# Substitutions in a nanobody against a Comamonadaceae GAF domain-containing protein

The target, a GAF domain-containing protein from Comamonadaceae: MKMNPFAPSDFGPDSISVRVSELLVATADNTDEGIDRSIGEVLKLLRERMGMDVVFVSEFVNGERVFRKVDQAPGVKVIAEGEGAPLEQSWCQRVVDGRLPQYIADAKKEPAAAPLLKELPFPIGTHLSTPLVLGNGEVYGTLCCFSFEPNGHVSFEDLTRLKLTAKLAAQRLESRRQAQASAPAPARRAAGGVPDWQLKPK

The starting binder, a nanobody (VHH): ELQLVESGGGLVQAGGSLTVSCAASGRTISTFAMGWSRQAPGKERELVAVIVIGGNTFYADTVKGRFTISRDNAKNTLYLQMNSLKPEDTAMYYCAAAGGFMRPLKYWGQGTQVTVSG

Predicted complex (target, then binder):
């Protein structure tokens, strides 16, 4: 009997990583519906294989963290697609800016996370989260998953797989965001110049 | 808008039982994660019981095995059954609901006082 969740060599190119690549790259349908379907299938695959309760992709838009795709275990419904919260209050933003680790084995024991738990309507045990970074370096949002209880079957190798998945998903989402052309207005104003965001539409 | 009103608090002897209720209006509670928080004088608020949309329940270690959260969707009402009460359970008990994932609890009732003597 051999159990070593932290031994990457035991998990070479695994069937999960192959299936993720198939869904997001090799067989991807570039329509909005196809991209949504592929991401949804990947989320379900990842949640089931890790034994987690919730997996989601979020988008950071207009100062909000918005859930774009969600997969939840049978009988679990704690979030919904399209729901948002102030970005600066979210765990997602804290992961992106380094105030929370990307891998948390038990949030009650993580000093950066434990004080945040008292405000939530449910417990968080194991929490994995990684930024979805676009080709230009901008953060689209996050790919996150968690369980209500600490999950001893989740390892750092699962975070590595989540990071691969986030990279592939970000490439698909970047294409959709560019096609939708409401890309963020330039964040910087030149001294003395009029920023594009000050040009008022009708 | 979801509105929450607690009732059923009162004075009870140590070792006794009490059920508190939270009547909801404006929205159906089945679409929210809901819970009970308590605050004793001079202490921080403590979330003691939660029921998620899918019906899973979670309890603080201080009440696990003694308290049971439940809801009746037909009556749009949340309950907390408290058994084997201790003086340390004395607090104002608030019904609460969350408006989204990892958002702070947003909807709160006025609270109902539970006092455990003995």
């Amino acid at each position: 009997m051999k159990m070593n969740p932290f031994a990457p060599s035991d998990f070479g190119p695994d069937s999960i990583s192959v299936r993720v690549s198939e869904l997001l790259v090799a067989t991807a349908d570039n329509t909005d519906e196809g991209i949504d379907r592929s991401i949804g299938e990947v989320l379900k695959l990842l949640r089931e294989r890790m034994g987690m309760d919730v997996v989601f992709v979020s988008e950071f838009v207009n100062g909000e963290r918005v859930f774009r795709k969600v997969d939840q275990a049978p009988g679990v419904k704690v979030i919904a697609e399209g729901e948002g919260a102030p970005l600066e209050q979210s765990w997602c933003q804290r992961v992106v800016d380094g105030r929370l680790p990307q891998y948390i084995a038990d949030a009650k024991k993580e000093p950066a996370a434990a004080p945040l738990l008292k405000e939530l309507p449910f417990p968080i045990g194991t929490h994995l989260s990684t930024p979805l970074v676009l080709g230009n370096g901008e953060v689209y949002g996050t790919l996150c998953c968690f369980s209500f209880e600490p999950n001893g079957h989740v390892s750092f190798e699962d975070l590595t797989r989540l990071k691969l998945t986030a990279k592939l998903a970000a490439q698909r989402l970047e294409s959709r965001r560019q096609a939708q052309a409401s890309a963020p207005a330039p964040a910087r104003r030149a001294a003395g110049g009029v920023p594009d965001w000050q040009l008022k539409p009708k | 808008e979801l509105q929450l009103v607690e009732s059923g608090g009162g004075l009870v002897q140590a070792g006794g039982s009490l059920t508190v209720s939270c009547a909801a209006s404006g929205r159906t509670i089945s679409t929210f994660a809901m819970g009970w928080s308590r605050q004793a004088p001079g202490k921080e608020r403590e979330l003691v019981a939660v029921i998620v949309i899918g019906g899973n329940t979670f309890y603080a270690d201080t009440v696990k095995g003694r308290f049971t959260i439940s809801r009746d969707n037909a009556k749009n009402t949340l309950y907390l059954q408290m058994n084997s009460l201790k003086p340390e359970d004395t607090a104002m008990y608030y019904c609460a609901a969350a408006g989204g994932f990892m958002r702070p609890l947003k909807y709160w009732g006025q609270g109902t006082q539970v006092t455990v003597s003995g």

The site includes two stretches of the target, Gly75 to Pro86 and Leu116 to Ile124, both mixing hydrophobic and charged side chains. The binder meets them mainly through CDR2 and CDR3.

Every structure and binding effect here is computed, not measured. Numbering is sequential along each chain, with no antibody scheme. Each mutant is built from and compared with the working design, meaning the best binder so far.

## CDR2 and CDR3 across the site

The first mutant combines glycine 55 to serine with leucine 105 to lysine, and predicted binding is far worse than for the starting design. Binder Gly55 in CDR2 has no steady contact, while Leu105 in CDR3 only grazes target Glu119. A lysine might seem a natural partner for that glutamate, but the mutant cannot be placed reliably on the target, and neither substitution can be blamed alone.

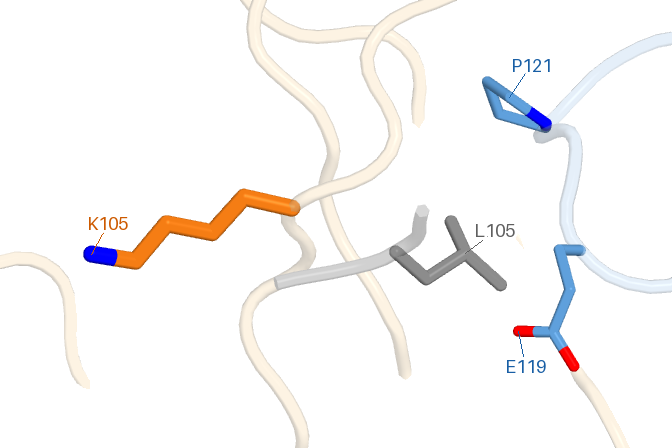
Leucine 105 to lysine, overlaid on the earlier pose near target Glu119 and Pro121, with the old side chain gray, the new one orange and target residues blue. Throughout, dashed lines are the polar contacts of just the one model drawn; the discussion ignores those that don't recur across predictions.

Computationally, the binder carrying phenylalanine 101 to tyrosine binds comparably to the working design. Phenylalanine rests against target Val78 and Ile79. Tyrosine keeps both, adds target Lys77, Ala80 and Glu83, and hydrogen-bonds to Glu83 through its own backbone. The wider contact brings no clear benefit, so phenylalanine stays.

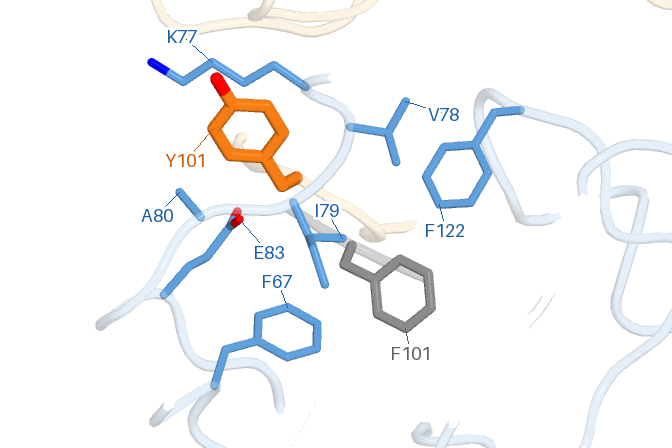
Phenylalanine 101 to tyrosine, with target Lys77, Val78, Ile79, Ala80 and Glu83.

The binder with glycine 100 to proline is expected to bind less tightly than the working design. The glycine just brushes target Glu83, and the mutant has no dependable binding geometry. Proline restricts the backbone and removes an amide hydrogen, either of which could disturb CDR3.

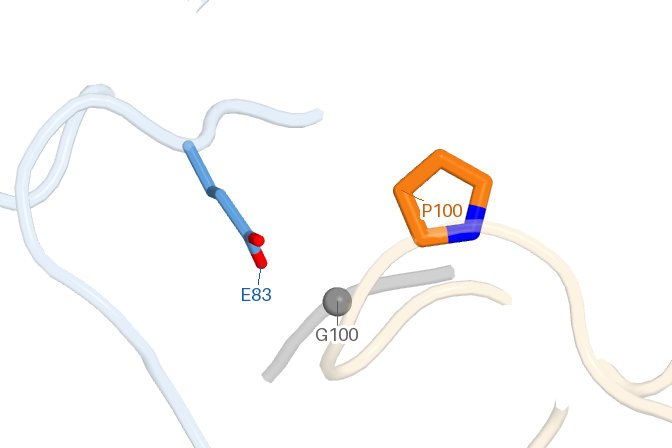
Glycine 100 to proline, beside target Glu83.

Under valine 50 to tyrosine, predicted affinity drops sharply. This CDR2 valine sits against target Pro121, whereas the mutant yields no convincing complex. A large aromatic ring probably does not fit the space.

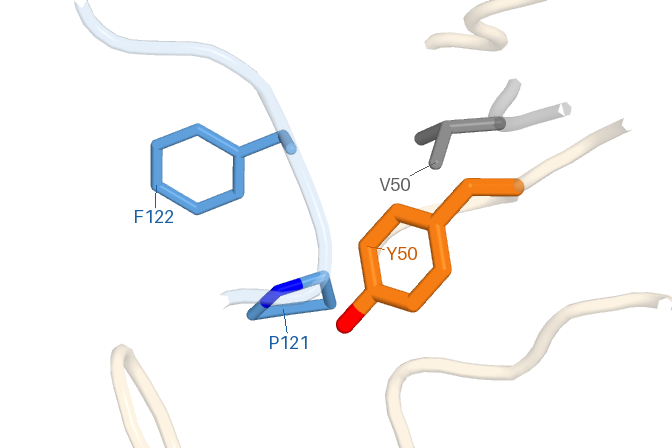
Valine 50 to tyrosine, near target Pro121 and Phe122.

## Around target Glu119 to Phe122

Think of methionine 102 to phenylalanine as a predicted upgrade to binding. In CDR3, the methionine leans on target Leu120 alone. The ring reaches target Phe67, Ile79, Trp91, Leu120, Phe122, Ile124 and Phe146, suggesting that a rigid aromatic fills this hydrophobic pocket better than a flexible chain does. Target Glu119 also gains a salt bridge from binder Arg45 and closer contact from binder Leu105. This mutant becomes the working design.

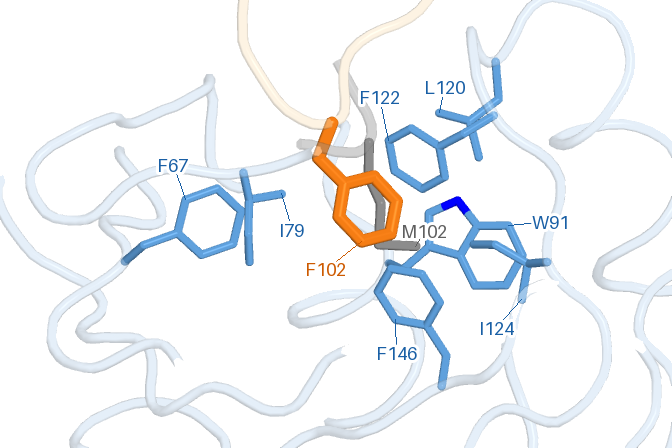
Methionine 102 to phenylalanine, among target Phe67, Ile79, Trp91, Leu120, Phe122, Ile124 and Phe146.

Leucine 105 to valine, set against that working design, is predicted to be worse. The leucine now lies against target Glu119, and their backbones share a hydrogen bond. The shorter valine hardly reaches Glu119, and binder Arg45 loses its salt bridge. Binder Phe101 also trades target Ala80 and Glu83 for Phe122 and Phe146, so the leucine may help position the whole loop.

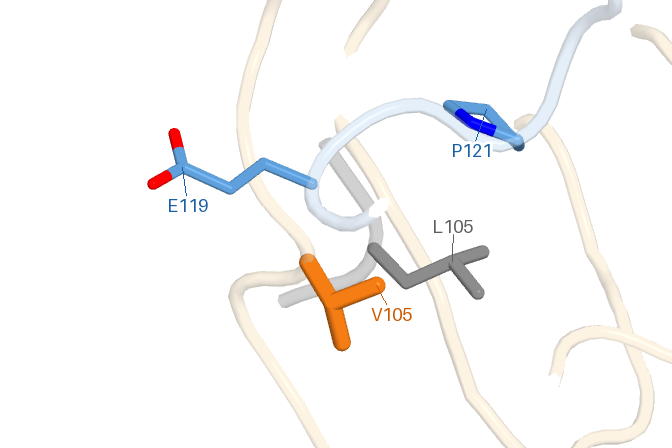
Leucine 105 to valine, near target Glu119 and Pro121.

In the computation, valine 50 to isoleucine together with glycine 54 to methionine compares very unfavorably with the working design. Isoleucine keeps target Pro121 and adds Phe122, while methionine lies against target Lys77, which the CDR2 glycine only skims. Binder Arg45 loses its salt bridge to target Glu119, but the contacts do not readily explain so large a drop, and the two effects cannot be separated.

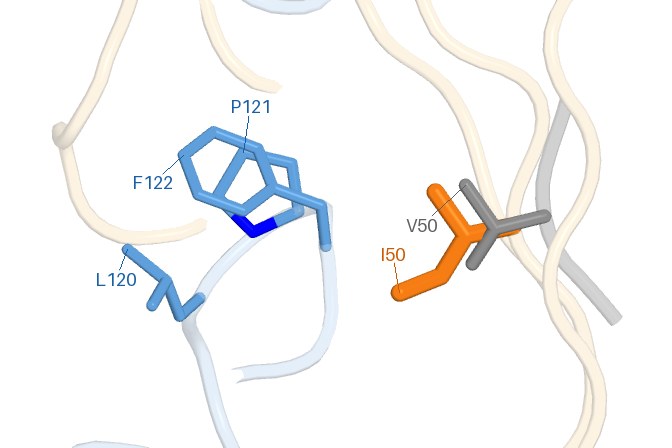
Valine 50 to isoleucine, with target Leu120, Pro121 and Phe122.

The binder with proline 104 to tyrosine is expected to bind more tightly than the working design. This CDR3 proline makes only glancing contact with target Glu119. Tyrosine covers target Leu116, Glu119 and Leu120 and hydrogen-bonds to Trp91. A ring with a polar tip seems well suited to the pocket's rim, even though binder Arg45 gives up its salt bridge. Tyr104 joins Phe102 in the working design.

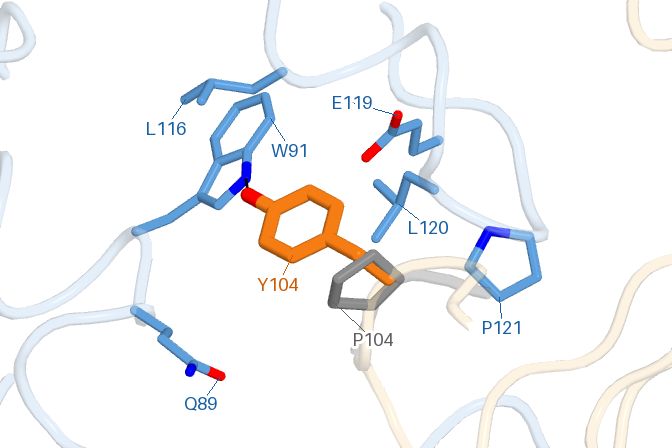
Proline 104 to tyrosine, with target Trp91, Leu116, Glu119 and Leu120.

## Along target Gly75 to Ala85

With glycine 54 to tryptophan, modelled affinity falls steeply. Where glycine scarcely meets target Lys77, tryptophan spreads across Lys77, Val78, Ile79 and Ala80. Binder Lys64 gains a salt bridge to target Glu149, but binder Phe101 loses target Val78 and Ile79, and binder Val52 loses target Phe122. The new ring appears to compete for surface that CDR3 already uses.

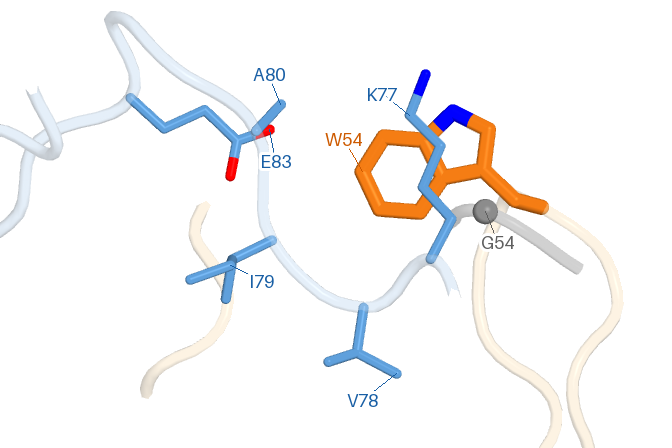
Glycine 54 to tryptophan, beside target Lys77, Val78, Ile79 and Ala80.

Count asparagine 56 to valine plus arginine 103 to alanine as a major predicted downgrade. In CDR2, valine keeps contact with target Val76 but cannot replace the asparagine's hydrogen bonds to the Gly75 and Lys77 backbone. In CDR3, arginine hydrogen-bonds to the backbone of target Gly84 and rests on Ala85, whereas alanine merely brushes Glu119, Leu120 and Pro121. Binder Tyr104 also loses its bond to target Trp91. Lost polar anchors and a shifted CDR3 are plausible causes, though each substitution's share is unknown.

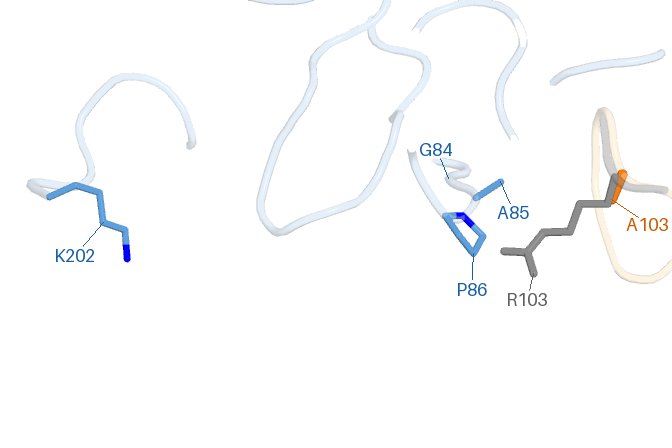
Arginine 103 to alanine, with target Gly84, Ala85 and Pro86.

Glycine 54 to serine versus the working design comes out far worse in prediction. Serine turns a marginal contact with target Lys77 into close packing and a hydrogen bond to its backbone. Binder Arg45 and Lys64 gain salt bridges, but binder Asp61 approaches the like-charged target Glu149, and binder Val52 loses target Phe122. These mixed changes give no clear explanation. Since small and large replacements both fare badly, the loop may depend on glycine's backbone freedom.

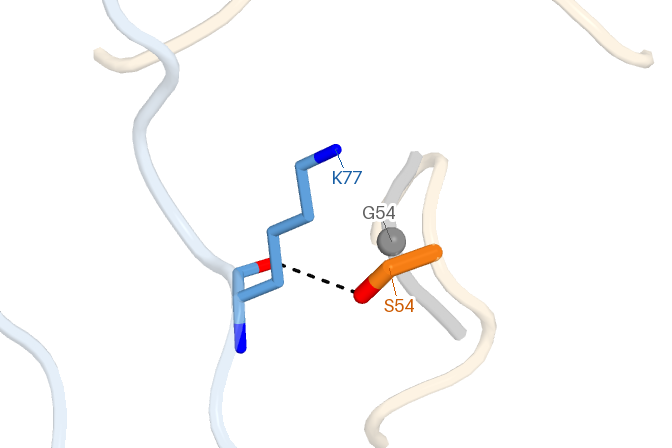
Glycine 54 to serine, next to target Lys77.

Computationally, the binder carrying valine 52 to threonine and phenylalanine 101 to tyrosine compares favorably with the working design. Threonine, similar in shape to valine but polar, exchanges contact with target Phe122 for a hydrogen bond to the Lys77 backbone. Tyrosine keeps target Val78, Ile79, Ala80 and Glu83 and adds Lys77. Elsewhere, binder Leu47 and Trp108 meet target Glu119, and binder Tyr104 bonds to the backbone of target Leu116.

Both substitutions are carried forward. Tyrosine's earlier neutral result comes from a different background, so it does not show that threonine deserves the credit.

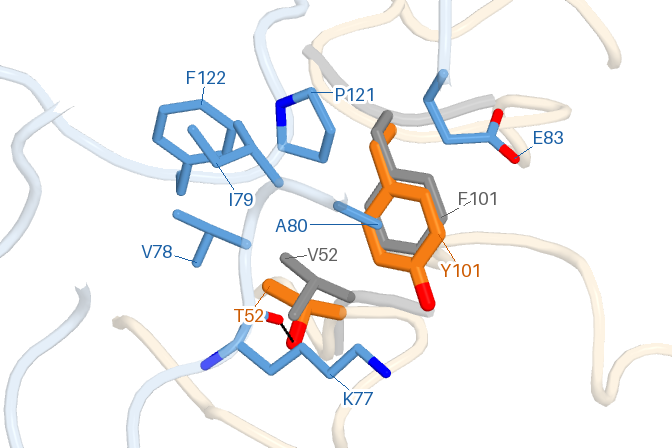
Valine 52 to threonine and phenylalanine 101 to tyrosine, with target Lys77 to Ala80, Glu83 and Phe122.

## The hydrophobic center and its flanks

The binder with phenylalanine 102 to leucine and leucine 105 to tryptophan is expected to bind far more weakly than the working design. Binder residue 102 leaves the hydrophobic pocket and only grazes target Gly84 and Ala85. Tryptophan spreads over target Glu119, Leu120 and Pro121, with a hydrogen bond to the Lys118 backbone replacing the one to Glu119. Binder Tyr104 loses its bond to target Trp91. CDR3 seems to rearrange, and either substitution could be responsible.

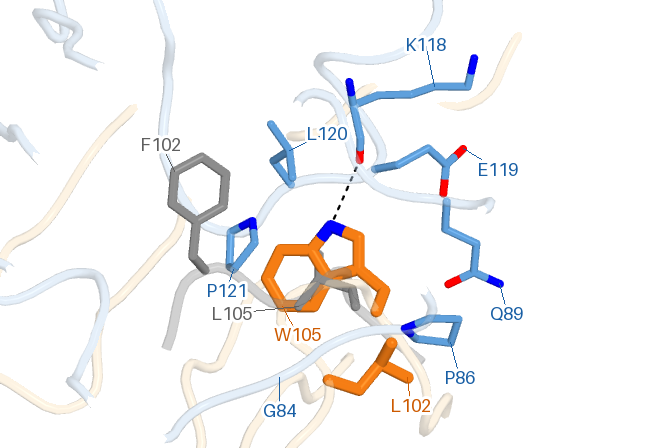
Phenylalanine 102 to leucine and leucine 105 to tryptophan, with the old binder overlaid on the new pose near target Gly84 and Lys118 to Pro121.

Under phenylalanine 58 to leucine, computed affinity goes down a long way. This CDR2 ring spans target Val78, Phe122, Pro123 and Phe148, and the leucine mutant finds no reliable fit. Hydrophobicity alone is apparently insufficient on a patch that accommodates a broad, flat ring.

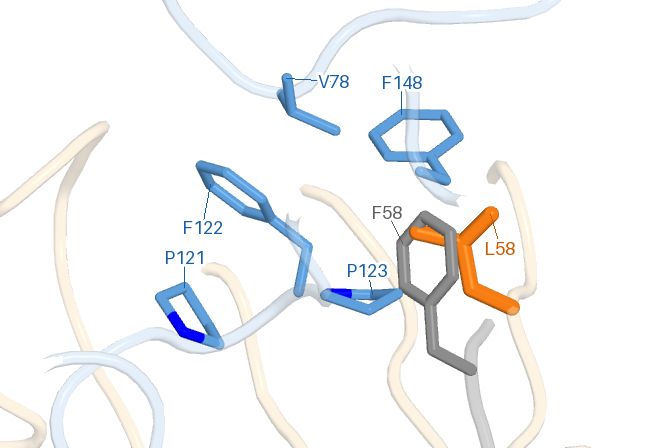
Phenylalanine 58 to leucine, with target Val78, Phe122, Pro123 and Phe148.

Think of leucine 105 to glycine as a severe downgrade to predicted binding. Leucine holds target Glu119 through both side chain and backbone, while the mutant's placement is uncertain. Glycine could in principle make the same backbone bond, so the side chain probably helps hold it in position, consistent with the milder loss for valine.

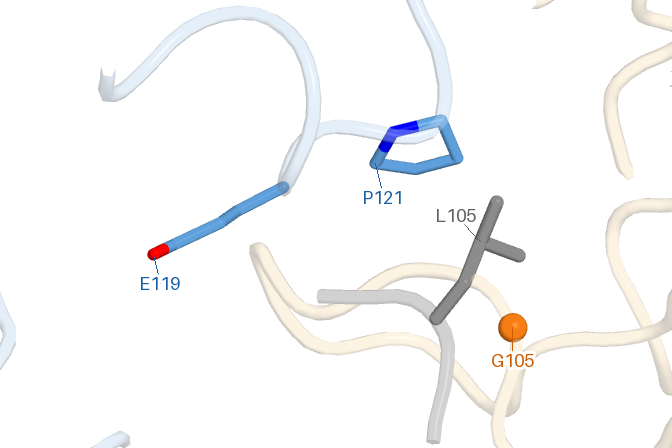
Leucine 105 to glycine, near target Glu119 and Pro121.

Arginine 103 to tryptophan, compared with the working design, is predicted to be much worse. Arginine engages the target's Gly84 backbone and Ala85, and no trustworthy complex emerges with tryptophan. A long, flexible hydrogen-bond donor may be needed here, which would also fit the paired mutant containing alanine.

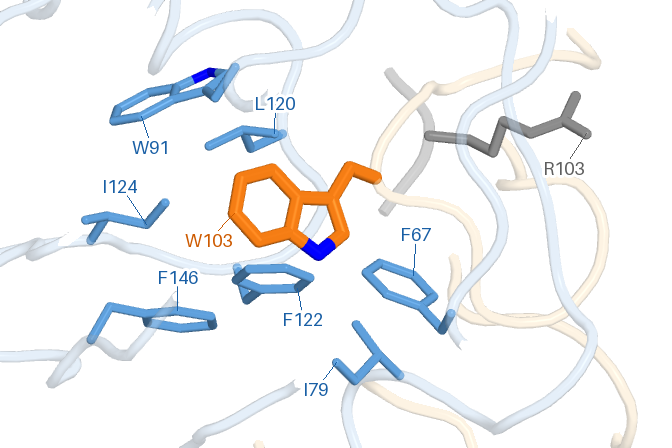
Arginine 103 to tryptophan, shown with target residues including Phe67, Trp91, Phe122 and Phe146.

## The whole interface

The best design carries valine 52 to threonine, phenylalanine 101 to tyrosine, methionine 102 to phenylalanine and proline 104 to tyrosine. It is predicted to bind far better than the starting nanobody, with a confidently modelled interface.

Its sequence: ELQLVESGGGLVQAGGSLTVSCAASGRTISTFAMGWSRQAPGKERELVAVITIGGNTFYADTVKGRFTISRDNAKNTLYLQMNSLKPEDTAMYYCAAAGGYFRYLKYWGQGTQVTVSG

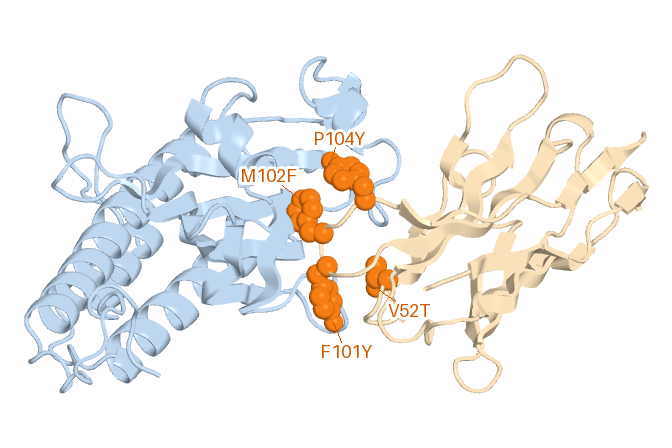
The final complex, with the target pale blue, the binder pale orange and the substituted side chains as orange spheres.

The predictions favor an aromatic core on the binder: Phe102 in the hydrophobic pocket, Tyr104 bonding to target Trp91 at the rim, and Phe58 over target Phe122 and Pro123. Binder position 101 accepts phenylalanine or tyrosine, with tyrosine favored in combination with Thr52. Around that core, they favor hydrogen bonds to the target's backbone from binder Thr52, Asn56, Arg103 and Leu105, along with a compact Val50 and glycines at 54 and 100.

They disfavor a bulky ring at binder position 50 or 103, a side chain at 54, leucine at 58, proline at 100 and a shorter residue at 105. Extra contacts and peripheral salt bridges are poor guides on their own, so check whether a substitution leaves the core contacts in place.